Researcher: The target is Stringent starvation protein A from Alcaligenaceae.

Target sequence: MCNIFAHSFRKHLGVIMILYTNRQYSSPYALSVYATLLEKGLPFELRTIDLTAGEHTEASYSQLSLTSRVPTLTIDDFSLSESSAIIEYLEERYAPPDFASVFPHNPRHRARARQLQAWVRSDLGALREERQTTVIYGQKNLQPLSPEGQKAAHKLLAAADTLIDEEGGHLFGTWSIADVDFSVMLNRLCANGDPVPHKVQRYVERQSARPCVESWWAFARQQS

Starting minibinder sequence: MDDERLRRRAEEALERFPEDPRASLRALGEAFAEAFGRRLALAHFALIDPDDEDPLRARRKLAAIAAVYFGSPEQERILDEVLERLLERLEERR

Modelled complex:
Amino acid sequence: MCNIFAHSFRKHLGVIMILYTNRQYSSPYALSVYATLLEKGLPFELRTIDLTAGEHTEASYSQLSLTSRVPTLTIDDFSLSESSAIIEYLEERYAPPDFASVFPHNPRHRARARQLQAWVRSDLGALREERQTTVIYGQKNLQPLSPEGQKAAHKLLAAADTLIDEEGGHLFGTWSIADVDFSVMLNRLCANGDPVPHKVQRYVERQSARPCVESWWAFARQQS
Amino acid sequence: MDDERLRRRAEEALERFPEDPRASLRALGEAFAEAFGRRLALAHFALIDPDDEDPLRARRKLAAIAAVYFGSPEQERILDEVLERLLERLEERR
């Protein structure tokens, strides 16, 4: 075969996907979309907006993002916010066999993955507040968990005990996007030094080492 | 970084690929992140799976890199040559 392939790499795409996140890279839901784009091998640019400066409320962003929130993904003349919706759209449009799936193949495992994604986005509020993702790349929170925080942490760890095997492997045998979402929620405890079972620590360490996750926190650490 | 240094660093990284594909990919990402001034290149190269059995997926990840990184004509030529050689290395590994 001739070298026509080499020239096809370099095409000027008038359209590149753009993922918008906050300046601090503190959104675990932006991370979830970021991981999906990388795992599928989709071309994208990563751009930040300054939420503390109110850039998300400026006309240029609110016309771009229906909900005026991060993450927002743009593709051509289409834009979409809400990380779960974005990931499902990418899964449908960029599906196997042409693109890697980010969900488990087994239907029951797929359902559990979606359950975990919805759960970490809707529940455990006290834990999310008292152990913000900034503990993963920045300063620890030295305050003990409140009673509400402890209750949320125990609930999370009970689920982890059920779902994580002693080896700390992927939740469903092979990697899925649920490993990003679940491990980041657990890492709020692990990175802060809160007590967790050994298998949970192993699981979080392995998931954090995956390039799509590790590279995100590297960006977050480089911000001031 | 001048083009000759970029070419030399990329060549050294590619030579490493058969023995340590992950180190090779990291070194390529570092070189092109510096050349294009965009650290996202580190992630893009790191996400190439040297053991992916599907050559179309590997090819697609390489194409995604080419689609995002623009620079001087020589930098782009070096990147394109490197991506082609990397694809050959990935296919040889199978």

Modeller: Every structure and outcome here comes from computed predictions, not from measurement.

Researcher: Would the binder bind better or worse after K61H?

Modeller: Better, by prediction, so K61H is carried forward. Lys61, on binder helix 4, only grazes the target's Leu38, Glu39 and Gly41, and histidine just brushes Leu38 and Gly41. Elsewhere, binder Leu40 loses target Phe219 and binder Leu47 loses target Cys212. These contacts don't explain the gain.

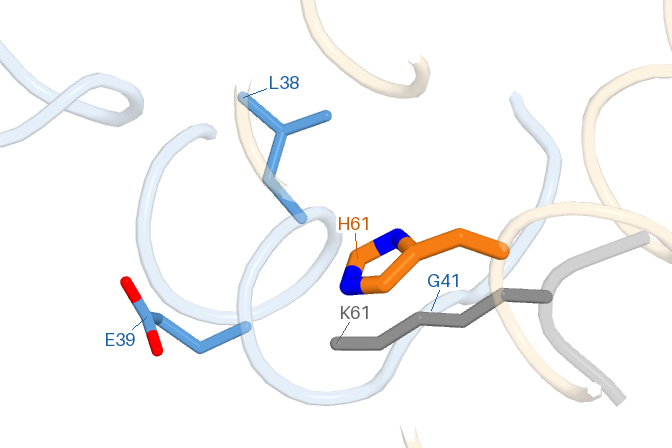
K61H beside target Leu38, Glu39 and Gly41, with the old side chain in gray, the new in orange and target residues in blue. These views use one predicted model apiece and draw its polar contacts as dashes; a bond that most other predictions lack is treated as absent in the text.

Researcher: D80E: keep or toss, binding-wise?

Modeller: Toss; predicted binding worsens. Asp80, on binder helix 5, rests against target Ala6 and forms a salt bridge with target Arg10. Glutamate keeps the charge but loses the bridge, lying against target Ser8 instead. Its extra carbon probably carries the carboxylate out of position.

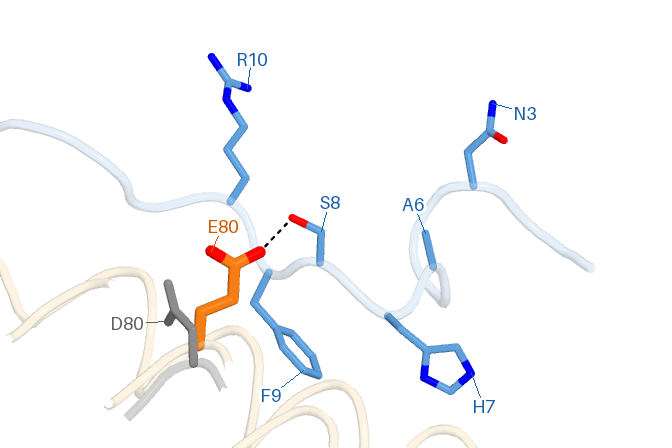
D80E with target Ala6, Ser8, Arg10 and their neighbours.

Researcher: Does the A46W variant enhance binding to the target?

Modeller: No, predicted binding is about the same, and Ala46 stays. On binder helix 3, alanine touches target Pro211, whereas tryptophan lies against target Glu214 and Ser215. Binder Arg26 gains a salt bridge to that glutamate, and binder Leu47 regains target Cys212, yet the added contacts bring no net benefit.

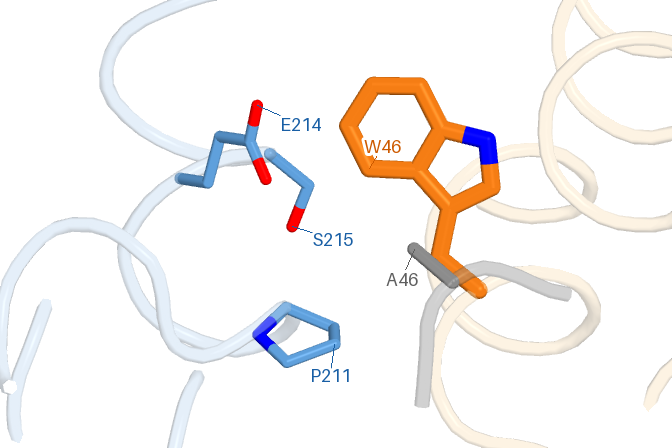
A46W near target Pro211, Glu214 and Ser215.

Researcher: Would you expect A46K with D80G to loosen the binder's hold?

Modeller: Yes, the modelled hold loosens, so neither is kept. Binder Lys46 still meets target Pro211 and adds a salt bridge to target Glu214. Binder Gly80 loses the bridge to target Arg10 and hardly reaches target Asn3, while the backbone hydrogen bonds from binder Ala66 and Tyr69 to that arginine disappear. Those losses may outweigh the new bridge, but this step doesn't separate the mutations.

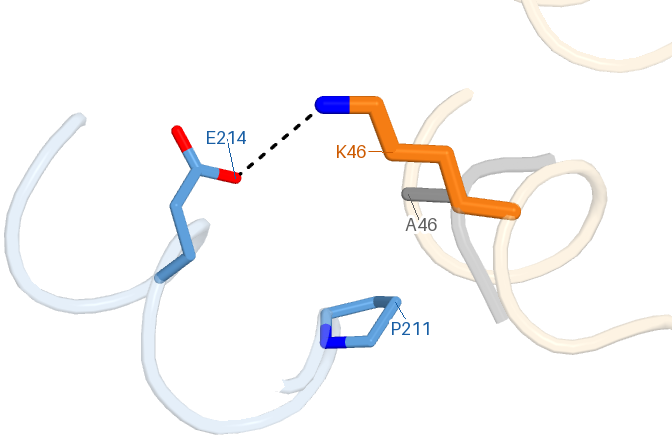
A46K with target Pro211 and Glu214.

Researcher: Is binding better or worse after D80Q?

Modeller: Worse, the prediction suggests, so Asp80 remains. Neutral glutamine lies against target Phe9 and cannot form the salt bridge to target Arg10. Binder Ala66, Tyr69 and Glu76 lose their contacts with that arginine too. New packing against target Phe9 and Phe44 apparently cannot compensate.

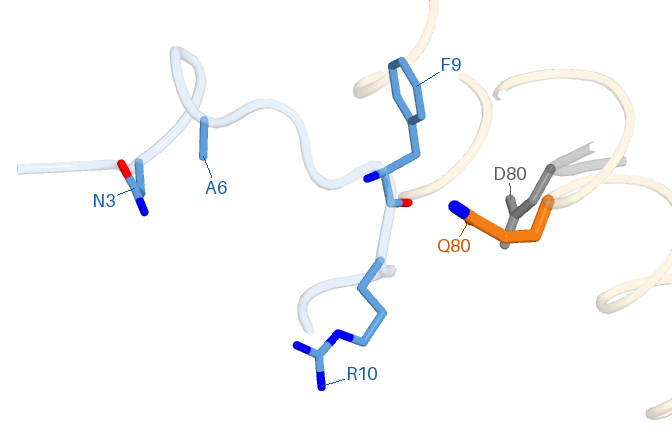
D80Q with target Asn3, Ala6, Phe9 and Arg10.

Researcher: A64S: keep or toss?

Modeller: Toss; computed binding weakens. Ala64, on binder helix 4, sits against target Pro43. Serine keeps that contact and adds target Leu42, and contacts appear elsewhere with target Asp98, Cys212 and Phe219. One possible cost is placing a hydroxyl against nonpolar side chains without a hydrogen-bond partner.

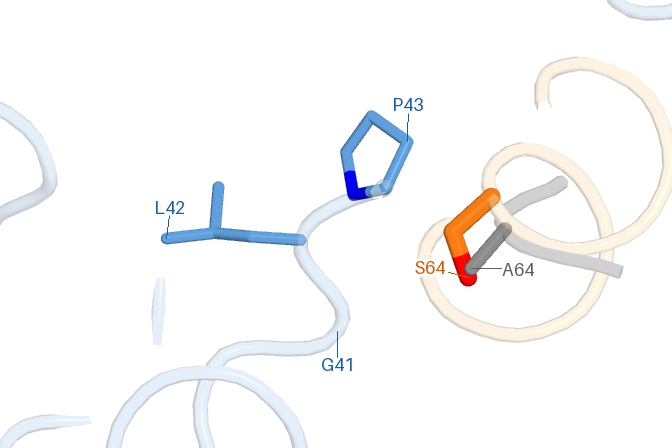
A64S beside target Gly41, Leu42 and Pro43.

Researcher: Does E76L enhance binding?

Modeller: No, it greatly reduces predicted binding and is dropped. Glu76, on binder helix 5, lies against target Arg10. With leucine, the binder can't be placed reliably, so there are no new contacts to read. Losing a negative charge beside the arginine is a plausible cause.

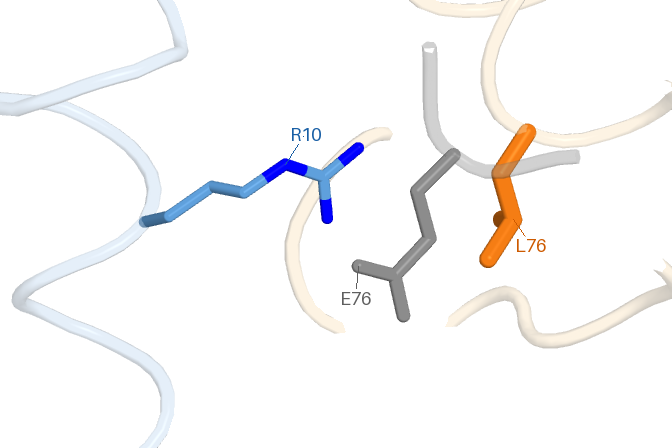
E76L with target Arg10.

Researcher: Would you expect A64E to loosen the hold on the target?

Modeller: Yes, the predicted hold loosens sharply, so Ala64 stays. Its methyl group fits against target Pro43, while the glutamate variant has no dependable bound arrangement. A longer, charged side chain probably suits neither the space nor the nonpolar surface.

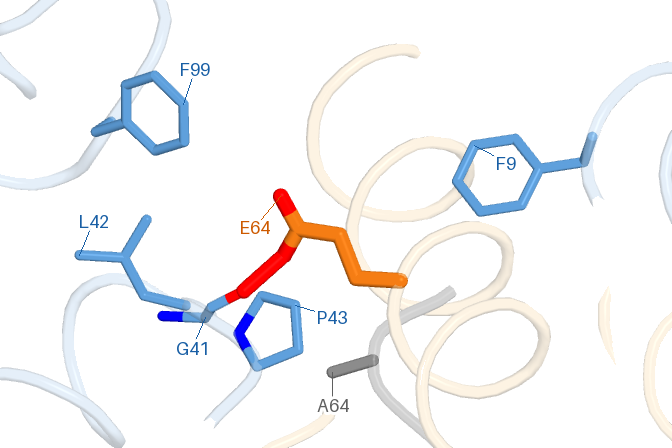
A64E amid target Phe9, Gly41, Leu42, Pro43 and Phe99.

Researcher: Would the binder do better or worse with A64T?

Modeller: Far worse in the prediction, so it is discarded. Again no trustworthy complex emerges to show what replaces alanine's contact with target Pro43. Threonine is uncharged, so charge alone can't explain this position. Serine, glutamate and threonine are all larger and more polar than alanine, and either property could matter.

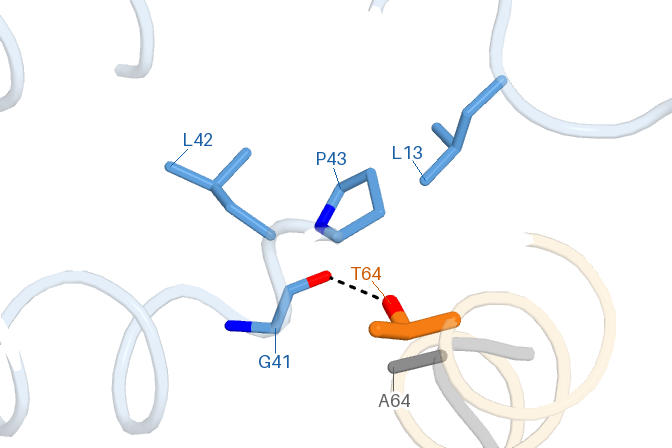
A64T with target Leu13, Gly41, Leu42 and Pro43.

Researcher: Binding-wise, do we keep or toss A46V?

Modeller: Toss; binding is predicted to worsen. Valine touches target Pro211 just as alanine does. Binder Leu47 picks up target Cys212, and target Phe9 trades binder Ala63 for Ala66. That doesn't clearly explain the decline. Since tryptophan is tolerated here, valine's poorer fit to a helical backbone seems a likelier cause than bulk.

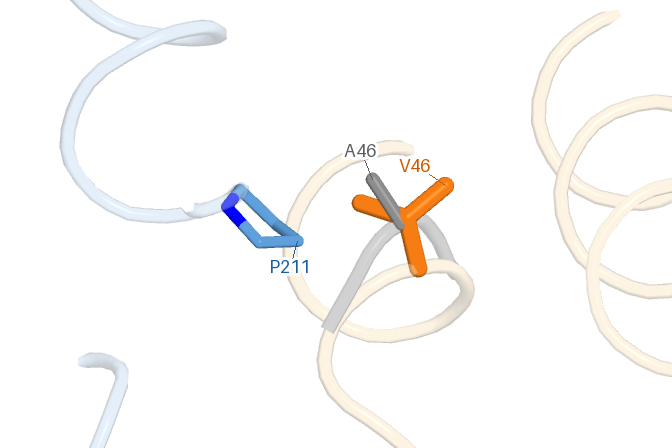
A46V next to target Pro211.

Researcher: Does the variant with A43L and V68Y enhance binding?

Modeller: No, expected binding falls steeply, and both are dropped. In the best design so far, Ala43 on helix 3 meets target Leu38, and Val68 on helix 4 meets target Pro43. With both enlarged, the binder's placement becomes uncertain. Crowding is plausible, but neither mutation can be singled out.

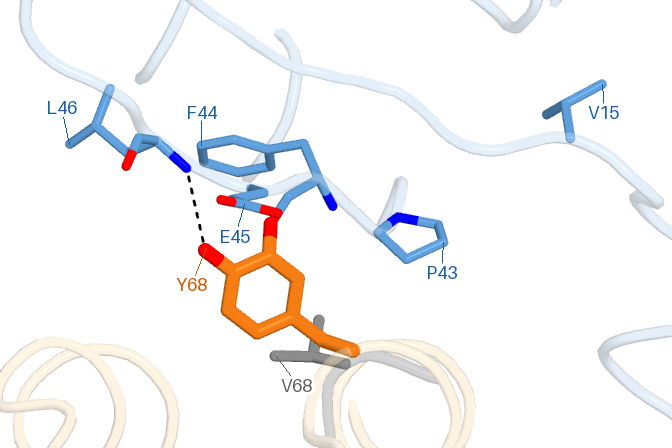
V68Y with target Val15, Pro43, Phe44, Glu45 and Leu46.

Researcher: Would L40D together with A67V loosen the hold?

Modeller: Yes, it loosens in the model, so neither is retained. On binder helix 3, Leu40 lies against target Tyr34 and Phe44, while aspartate meets target Phe219 instead. On binder helix 4, Val67 keeps alanine's contact with target Pro43 but exchanges target Leu13 for Arg10 and Ile16. Putting a charge among aromatic rings may be costly, though valine could also contribute.

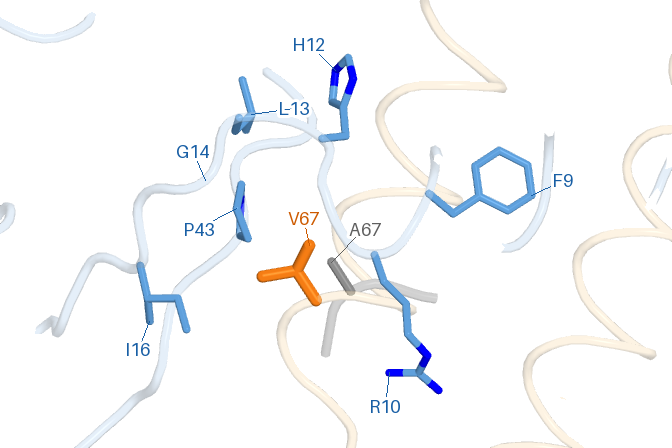
A67V among target residues including Arg10, Leu13, Ile16 and Pro43.

Researcher: Better or worse binding after A67R?

Modeller: Worse, as computed, so Ala67 stays. Arginine keeps the contacts with target Leu13 and Pro43 and adds a hydrogen bond to the backbone of target Gly41. However, binder Ala64 leaves that proline for the glycine. The larger side chain may gain its bond at the expense of a neighbour's close fit.

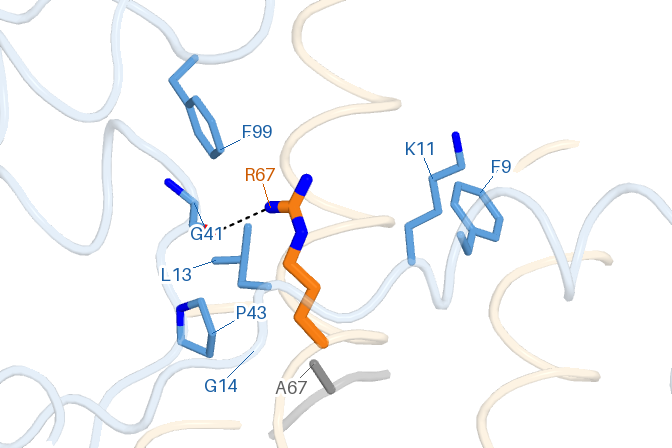
A67R among target residues including Phe9, Leu13, Gly41 and Pro43.

Researcher: L47A plus H61K: keep or toss?

Modeller: Keep; predicted binding improves, making this the best design so far. On binder helix 3, Ala47 retains leucine's contact with target Leu38 but gives up target Pro211. The restored binder Lys61 rests against target Glu39, where histidine only skimmed the surface. Binder Leu40 swaps target Tyr34 for Phe219, binder His44 gains target Phe44, and binder Arg57 gains target Ala100. Only L47A now differs from the start, which indirectly favors alanine there. Perhaps the smaller side chain lets its neighbours settle better.

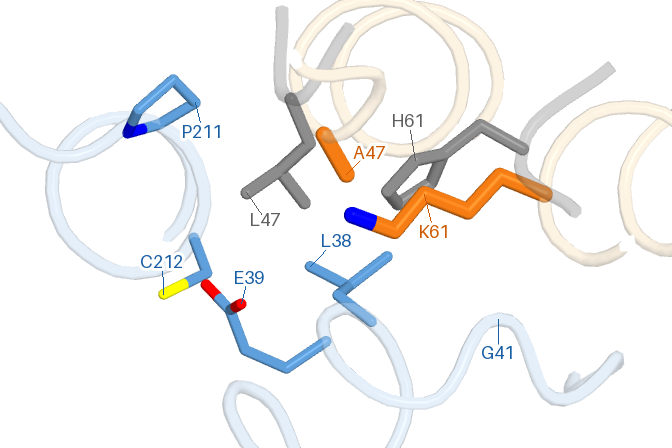
L47A and H61K with target Leu38, Glu39, Gly41, Pro211 and Cys212.

Researcher: Does H44F enhance binding to the target?

Modeller: Yes, it enhances modelled binding and is carried forward. On binder helix 3, histidine and phenylalanine both contact target Leu38 and the target's own Phe44. The partners are unchanged, so a wholly nonpolar ring probably suits this hydrophobic patch better. The gain comes despite binder Glu84 losing touch with target Ala6.

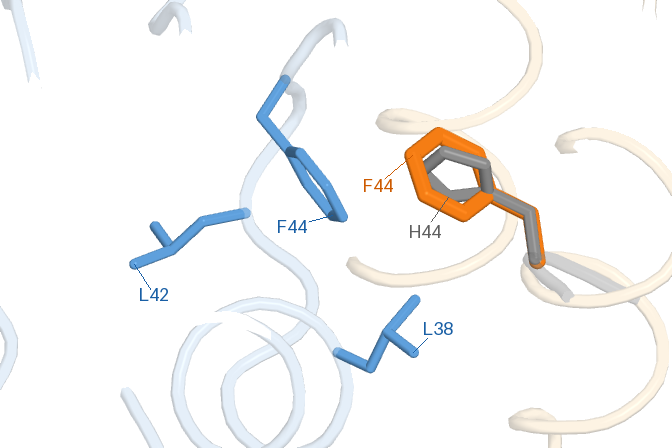
H44F with target Leu38, Leu42 and Phe44.

Researcher: Would you expect R59H to loosen this binder's hold?

Modeller: Yes, the predicted hold is far looser, so Arg59 stays. On binder helix 4, arginine only brushes target Phe9. Histidine presses against that ring, but the binder shifts on the target: binder Lys61 gains target Gly41, and binder Arg38 loses its salt bridge to target Glu45. The rearrangement may cost more than the closer contact provides.

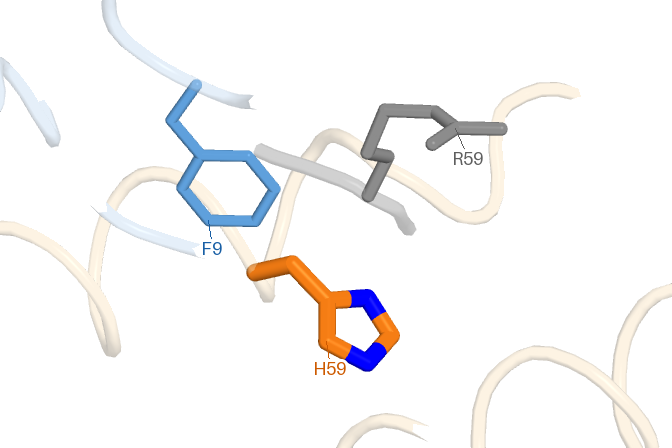
R59H near target Phe9, with the old binder laid onto the new pose.

Researcher: Would the binder bind better or worse after Y69F?

Modeller: Better, according to the prediction, and it is kept. This binder loop residue makes a backbone hydrogen bond to target Arg10 with either side chain. The mutation removes only the ring's hydroxyl, and the contacts don't show why that helps.

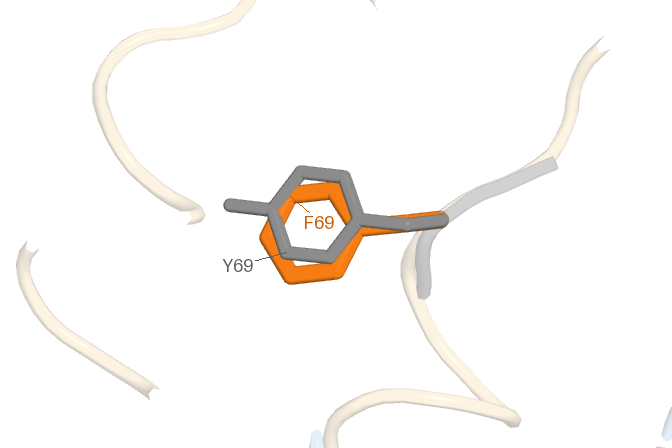
Y69F, with no target residue close enough to be drawn.

Researcher: Which design is best overall?

Modeller: The one carrying H44F, L47A and Y69F. Its interface is confidently modelled, and it is predicted to bind far better than the start.

Final sequence: MDDERLRRRAEEALERFPEDPRASLRALGEAFAEAFGRRLALAFFAAIDPDDEDPLRARRKLAAIAAVFFGSPEQERILDEVLERLLERLEERR

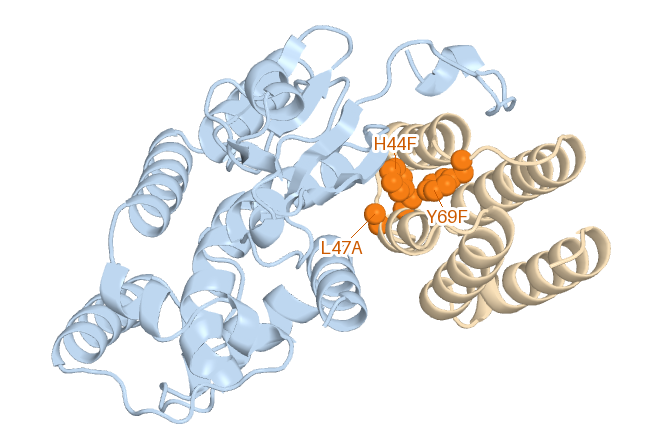
The whole final complex, with the target in pale blue, the binder in pale orange and the side chains changed by H44F, L47A and Y69F as orange spheres.

Researcher: What does this target want from a binder?

Modeller: The predictions favor a nonpolar face on binder helix 3: Leu40 against target Phe44, Leu46 and Phe219, phenylalanine at 44 against target Leu38 and Phe44, and a small alanine at 47. On binder helix 4, they favor alanine at 64 and 67, which join Val68 around target Pro43.

Around target Arg10, they favor the binder's acidic Glu76 and Asp80, with aspartate's short reach making the salt bridge, plus backbone hydrogen bonds from binder Ala66 and Phe69. Binder Leu62, Leu83 and Leu87 cover target Phe9, and binder Arg39 and Arg60 hydrogen-bond to target Gln222 and Asp98 respectively, though no step tests those positions.

In the binder, the predictions argue against larger or polar residues at 64, leucine at 76, lengthening or neutralizing Asp80, valine at 46, arginine at 67 and histidine at 59. They also disfavor A43L with V68Y and L40D with A67V, judged only as pairs. Overall, they favor side chains of matching size and chemistry over simply adding contacts.